# Nanobody mutations at the surface of a Paenibacillus acyl carrier protein

The target was an acyl carrier protein from Paenibacillus, one of a family of small proteins that shuttle acyl chains between biosynthetic enzymes. The site was a mostly helical, hydrophobic surface with several acidic residues.

Target sequence: MASMEREEEREDIMNGLRKDMAELIDDAWLAGRIGENDLLEPAGVDSFVMINLILRVEQRYGLTLSDGELRPEVVGTLGGLADSICAKRKEDTA

Starting nanobody (VHH) sequence: EVQLVESGGGLVQAGGSLRLSCVASGITLSTSAMAWYRQPPGNERDWVATIFRSLGFYADSVKGRFTVSRDNAKNTLYLQMNSLEPEDTATYYCWDRKRKIWGQGTLVTVSS

Folding the sequences together gives this model.
């Protein structure tokens, strides 16, 4: 049940976020080129797309990120959002 | 019924400040993404700011000058506007993203 399962879990979350972004963005080329550590807002992703990404991933995993977890420097990247979801899920499985 | 009512607009000199309010009924602001838009005279409606939970988003033209916030107890969305410029002259609208409803607008006039 080890760290390999956590790596697979994060990768599943990341794959879902990229699929969500491709559906939300009118620019499939941009959706495919955004790196996991790229800040979404400077990359051209508007606030409504970012909000919908958060809402979709929360619904998918049945959780709600708190105000302390919704920090702009964290959820402003795909990787940071995925990490936040992973961390939240570990808290809920205790 | 869901209603949005803006207030706080008026005439202000360049460099001044105003705080706009948007009172909502029939929705809980803490669970909805909400935004401020503005329509300059004779122009299209432009996005100004969005609030989602603790996250605020701003158009480049207003970053550092405007702050969006909410007061959950009063079910009210605010837009604090500082260092106002004549180009900020517009009718300001609040907007509920989930229900796609607009308020009636409040006019802000910034004189040079």
């Amino acid at each position: 049940m080890a760290s390999m399962e956590r790596e697979e879990e994060r990768e599943d979350i990341m794959n879902g976020l990229r699929k969500d972004m491709a559906e939300l963005i009118d620019d499939a080329w941009l959706a495919g080129r955004i790196g996991e550590n790229d800040l979404l807002e400077p990359a051209g992703v508007d606030s409504f797309v970012m909000i919908n990404l958060i809402l979709r991933v929360e619904q998918r995993y049945g959780l709600t990120l708190s105000d302390g977890e919704l920090r702009p420097e964290v959820v402003g990247t795909l990787g940071g959002l995925a990490d936040s979801i992973c961390a939240k899920r570990k808290e809920d499985t205790a | 019924e869901v209603q949005l009512v803006e207030s706080g607009g008026g005439l202000v000199q360049a460099g001044g400040s105003l705080r706009l309010s948007c009172v909502a009924s029939g929705i809980t602001l803490s669970t909805s993404a909400m935004a401020w838009y503005r329509q300059p005279p004779g122009n299209e409606r432009d996005w100004v700011a969005t609030i989602f939970r603790s996250l605020g988003f701003y158009a480049d033209s207003v970053k550092g000058r405007f702050t969006v916030s909410r007061d959950n107890a009063k079910n009210t969305l605010y837009l604090q506007m500082n260092s106002l410029e004549p180009e900020d002259t517009a009718t300001y609208y609040c907007w509920d993203r989930k229900r796609k409803i607009w308020g009636q607008g409040t006019l802000v006039t910034v004189s040079s």

Every structure and binding outcome described here was predicted by computer, and none was measured. Numbering is sequential along each chain and follows no antibody scheme.

In the starting model, the nanobody's CDR2 loop lay across target Ser47, Phe48, Met50, Ile51, Ile54, Leu55, Leu70, Pro72 and Val75, and also reached the acidic Glu58 and Asp67. CDR1 touched target Ile51, and CDR3 touched target Phe48. All mutations were in the binder, and each mutant was built from the running best and compared with it.

## G56T/K98Q

Computed binding went up with G56T/K98Q, which became the running best. Neither binder position, 56 in CDR2 or 98 in CDR3, held a steady target contact before or after, and a salt bridge between binder Lys63 and target Glu41 was lost. The contacts did not explain the gain.

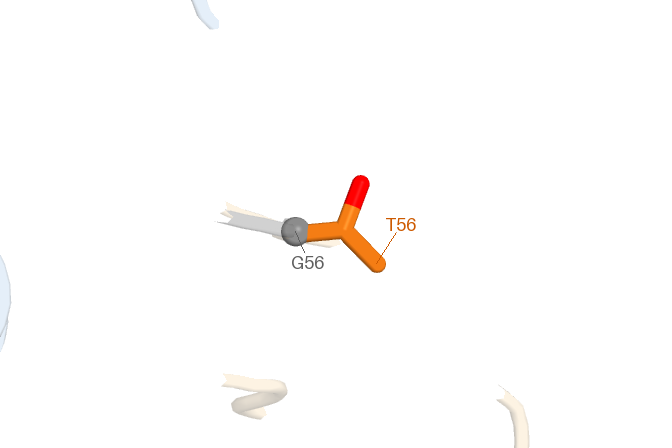
Close-up of G56T, with the old side chain gray and the new one orange; target residues, blue in other close-ups, were too distant to draw. Only one of the repeated predictions is pictured each time, with dashes for its possible hydrogen bonds; the text counts only contacts that most of the models share.

## T50I/R53N

T50I/R53N was expected to reduce affinity greatly. Binder Thr50 had hydrogen-bonded to target Ser47 and rested against Ser47 and Phe48, while binder Arg53 had formed a salt bridge with target Glu58 and touched Leu70. The mutant could not be placed reliably on the target. Losing the hydroxyl, the positive charge or both may have been responsible.

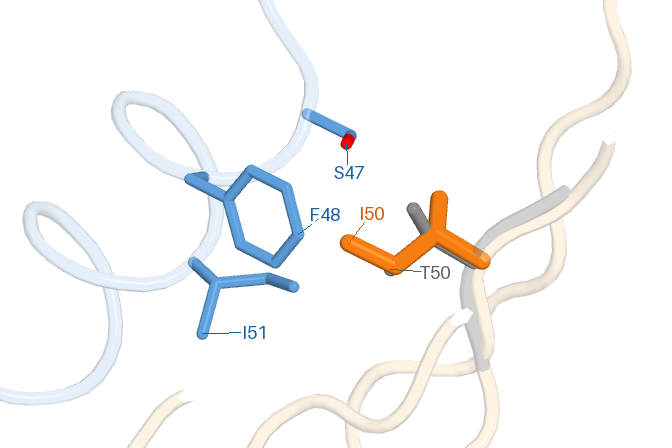
T50I laid onto the earlier design's pose, with target Ser47, Phe48 and Ile51.

## F57N/Y58K

With F57N/Y58K, computed binding fell sharply. Binder Phe57 had covered target Ser47, Met50 and Ile51, whereas binder Tyr58 had only grazed target Glu41. No dependable binding mode emerged for the mutant. Replacing a ring with a small amide over largely nonpolar surface seemed the likelier cause, although the mutations were not separated.

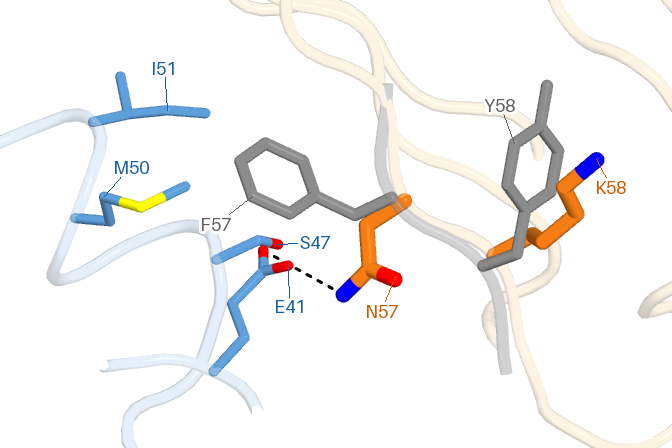
F57N/Y58K with target Glu41, Ser47, Met50 and Ile51.

## S54A/L55N

S54A/L55N lowered computed binding by a wide margin. Binder Ser54 had touched target Asp67 and hydrogen-bonded to the Leu70 backbone, and binder Leu55 had nestled against target Leu70, Pro72 and Val75. The mutant's position on the target was uncertain. Polar asparagine would be a poor match for that hydrophobic cluster, but removing the serine hydroxyl could also have contributed.

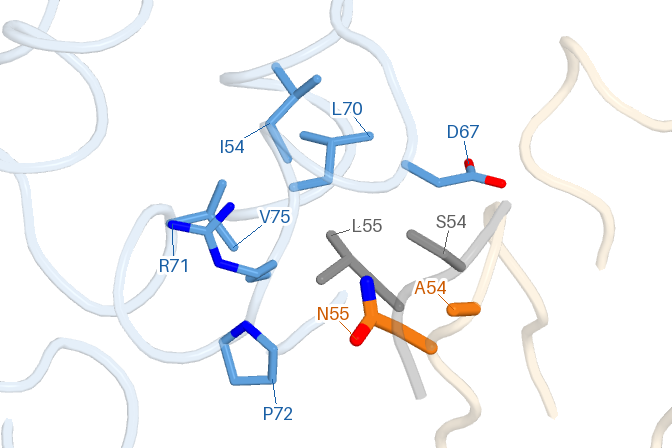
S54A/L55N with target Ile54, Asp67, Leu70, Arg71, Pro72 and Val75.

## L55I/Y58L

For L55I/Y58L, a large reduction in affinity was expected. Binder Ile55 still reached target Leu70 but lost the leucine's contacts with Pro72 and Val75. Binder Leu58, like the tyrosine, only brushed target Glu41, and binder Lys63 regained its salt bridge to that residue. Isoleucine branches closer to the backbone than leucine, so the lost packing suggested that shape mattered at position 55.

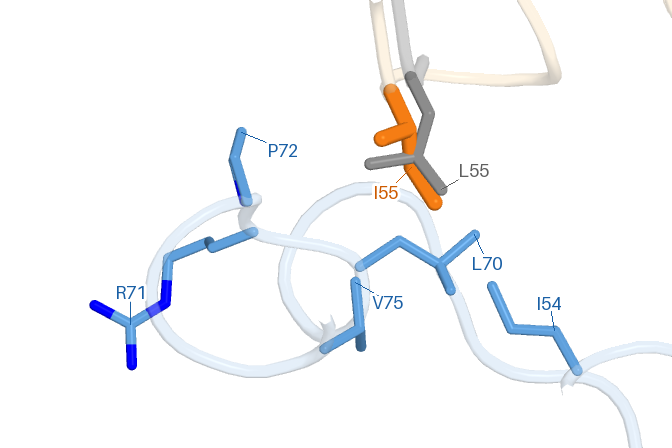
L55I with target Ile54, Leu70, Arg71, Pro72 and Val75.

## T31N/A33I

T31N/A33I was expected to enhance affinity, and both CDR1 mutations were carried forward. Binder Ala33 had touched only target Ile51, whereas Ile33 spanned Ile51 and Phe48. Binder position 31 had no stable contact in either form, and the salt bridge from binder Lys63 to target Glu41 reappeared. Fuller hydrophobic packing by Ile33 was a plausible explanation, though it was not tested alone.

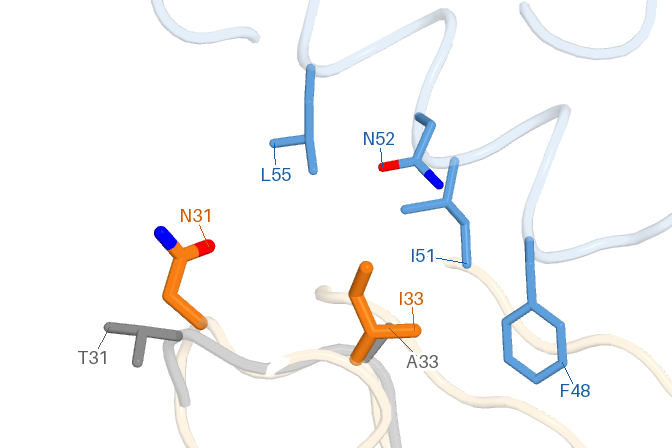
T31N/A33I with target Phe48, Ile51, Asn52 and Leu55.

## R97Y

R97Y raised computed binding and joined the running best. In CDR3, binder Tyr97 kept the arginine's contact with target Phe48 and added a hydrogen bond to target Asn52. A neutral side chain may have suited the surroundings of Phe48 better than a charged one, so the gain could not simply be assigned to the new bond.

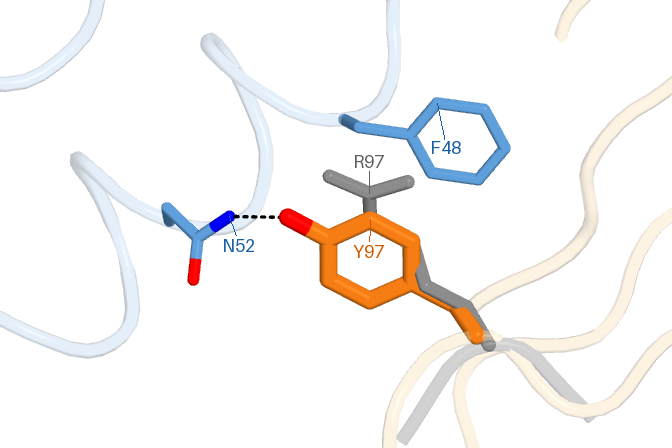
R97Y with target Phe48 and Asn52.

## Y97N

Y97N left computed binding about the same, and Tyr97 was retained. Binder Asn97 still touched target Phe48, but the hydrogen bond to target Asn52 disappeared, as did the contact between binder Trp95 and target Phe48. Neither interaction appeared essential, which fitted the idea that removing arginine had been the useful change.

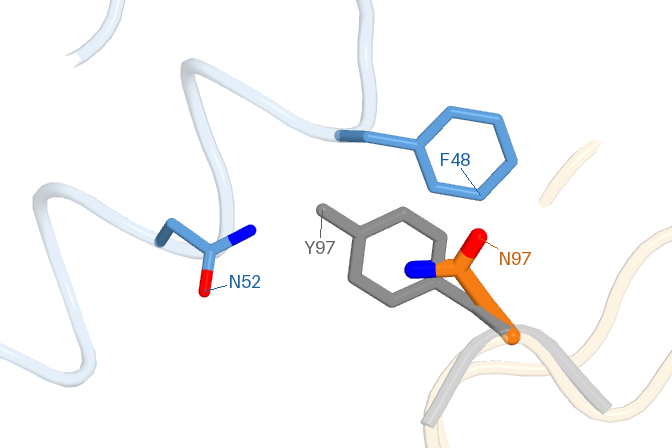
Y97N with target Phe48 and Asn52.

## F57Y

F57Y was expected to have little effect on affinity and was not adopted. Binder Tyr57 lay against target Ser47, Met50 and Ile51, just as phenylalanine had. The ring apparently preserved the packing, while the hydroxyl brought no evident benefit.

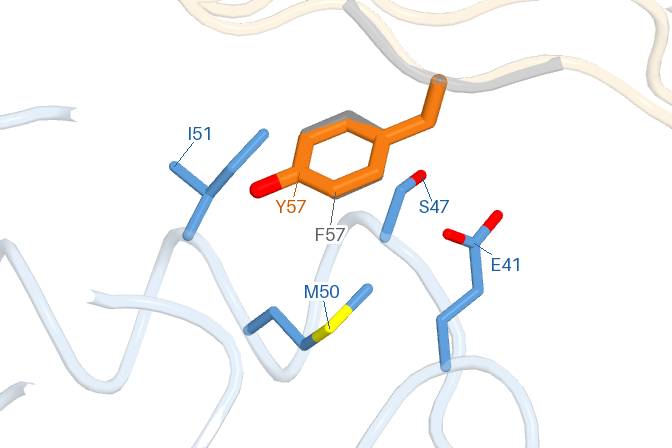
F57Y with target Glu41, Ser47, Met50 and Ile51.

## S54F/F57V

Computed binding dropped steeply with S54F/F57V. In the running best, binder Ser54 touched only target Asp67, and binder Phe57 covered target Ser47, Met50 and Ile51. The mutant yielded no trustworthy model of the complex. Valine may have been too small to replace the ring, and a bulky nonpolar group beside Asp67 may have added to the cost.

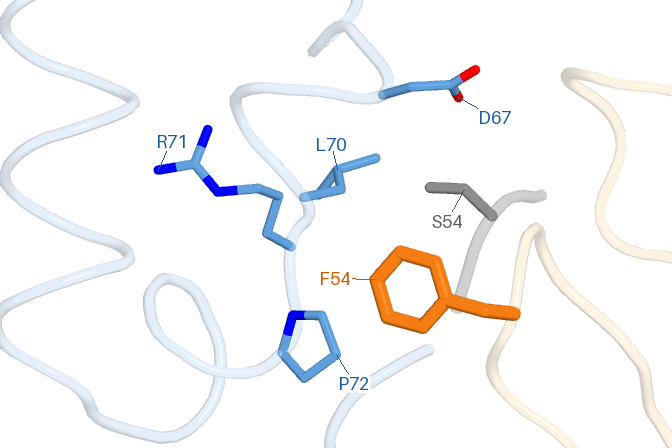
S54F with target Asp67, Leu70, Arg71 and Pro72.

## S54R/Y58I

S54R/Y58I made no appreciable difference to computed binding, so the running best stood. Binder Arg54 kept the contact with target Asp67 and added one with Leu70, while binder Ile58 skimmed target Glu41 as tyrosine had. The aromatic ring at position 58 seemed dispensable in this setting.

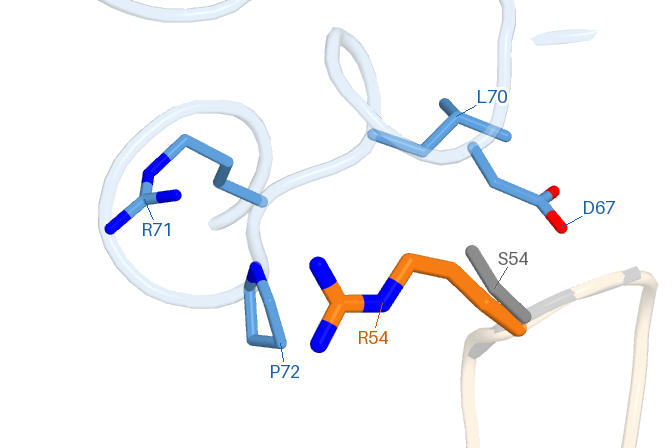
S54R in the double mutant, with target Asp67, Leu70, Arg71 and Pro72.

## S54R

On its own, S54R left expected affinity essentially unchanged and was not kept. Binder Arg54 again touched target Leu70 as well as Asp67, but formed no salt bridge despite the nearby acid. This made it unlikely that the preceding pair had concealed a gain offset by a loss.

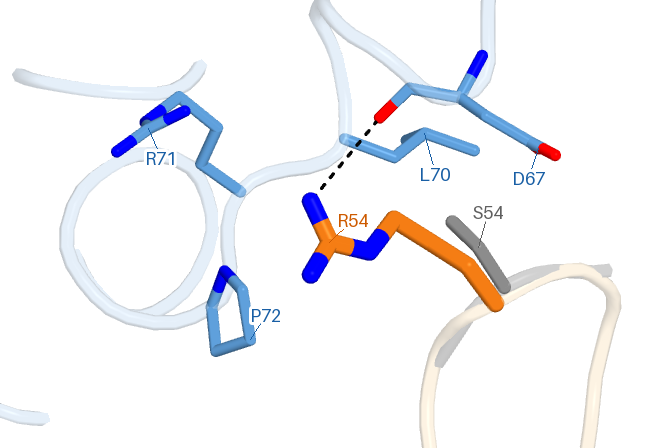
S54R alone, with target Asp67, Leu70, Arg71 and Pro72.

## S54K/F57L

S54K/F57L was expected to reduce affinity severely. Binder Lys54 stayed against target Asp67, while binder Leu57 kept target Ser47 and Met50 but exchanged Ile51 for Pro72. Elsewhere, binder Trp47 lost target Phe48, binder Leu55 gained target Arg71, and binder Asp60 approached the like-charged target Glu41. Since arginine had been tolerated at position 54, loss of the ring at 57 was the more probable source of this rearrangement.

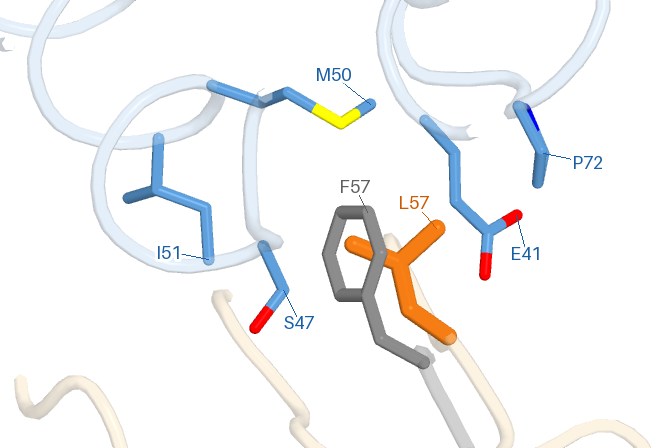
F57L with target Glu41, Ser47, Met50, Ile51 and Pro72.

## S54N

Computed binding held roughly steady with S54N, and serine remained in place. Binder Asn54 kept the contact with target Asp67 and added hydrogen bonds to the backbones of Asp67 and Leu70. These bonds may merely have replaced ones otherwise made with water.

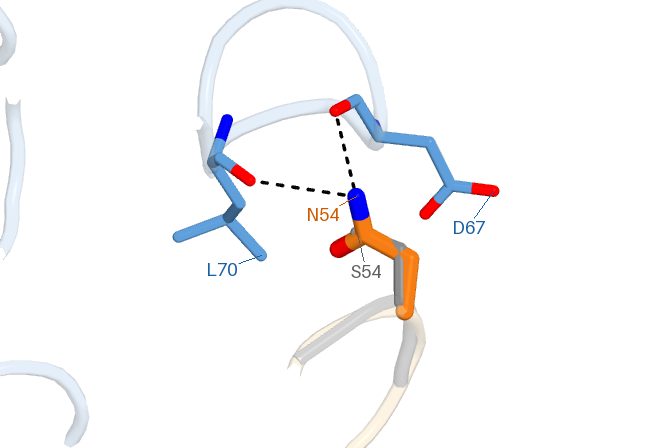
S54N with target Asp67 and Leu70.

## F52R

F52R sent computed binding far down. Binder Phe52 had rested on target Ile51 and Leu55, and the arginine mutant found no reliable placement. A charged group probably could not replace the ring against these aliphatic side chains, which offered nothing to compensate for burying it.

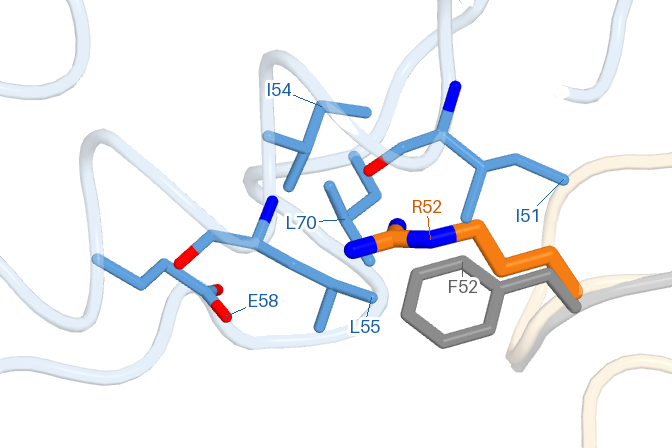
F52R laid onto the earlier design's pose, with target Ile51, Ile54, Leu55, Glu58 and Leu70.

## R53G

R53G was expected to cause a large loss of affinity. Binder Arg53 had paired with target Glu58 and leaned on Leu70, whereas the mutant's orientation was poorly defined. Glycine removed the side chain responsible for both contacts and may also have loosened the loop.

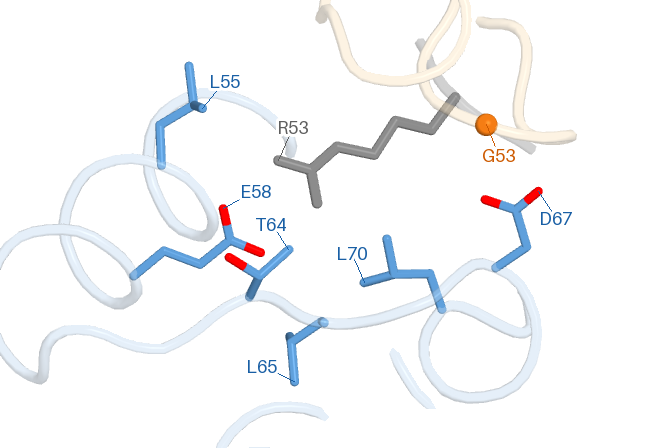
R53G with target Leu55, Glu58, Thr64, Leu65, Asp67 and Leu70.

## Final design: T31N/A33I/G56T/R97Y/K98Q

The best design overall combined G56T/K98Q, T31N/A33I and R97Y. Its computed binding was far above that of the starting nanobody, and its interface was predicted with confidence.

Final sequence: EVQLVESGGGLVQAGGSLRLSCVASGITLSNSIMAWYRQPPGNERDWVATIFRSLTFYADSVKGRFTVSRDNAKNTLYLQMNSLEPEDTATYYCWDYQRKIWGQGTLVTVSS

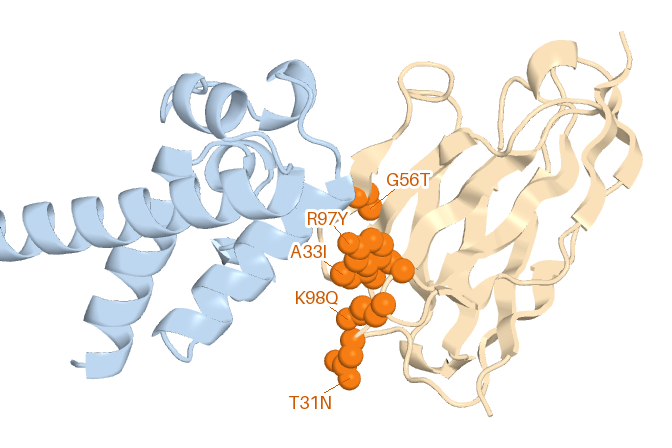
The final complex, with the target pale blue, the binder pale orange and side chains that differ from the start as orange spheres.

The predictions favored a binder whose CDR2 fitted the target's hydrophobic surface closely. That meant binder Phe52 on target Ile51 and Leu55, binder Leu55 on target Leu70, Pro72 and Val75, and phenylalanine or tyrosine at binder position 57 over target Ser47, Met50 and Ile51. Polar support came from binder Arg53, paired with target Glu58, and probably from binder Thr50, hydrogen-bonded to target Ser47. The evidence for positions 50 and 55 came only from double mutants.

Around target Phe48, which binder Ala35, Trp47 and Trp95 also contacted, the favored designs carried isoleucine at binder position 33 and a neutral tyrosine or asparagine at 97. Binder position 54 accepted serine, asparagine or arginine, but extra contacts there brought no predicted gain. The predictions argued against putting charged or small polar groups at binder positions 52, 55 and 57, removing Arg53, or assuming that one hydrophobic side chain could stand in for another of a different shape.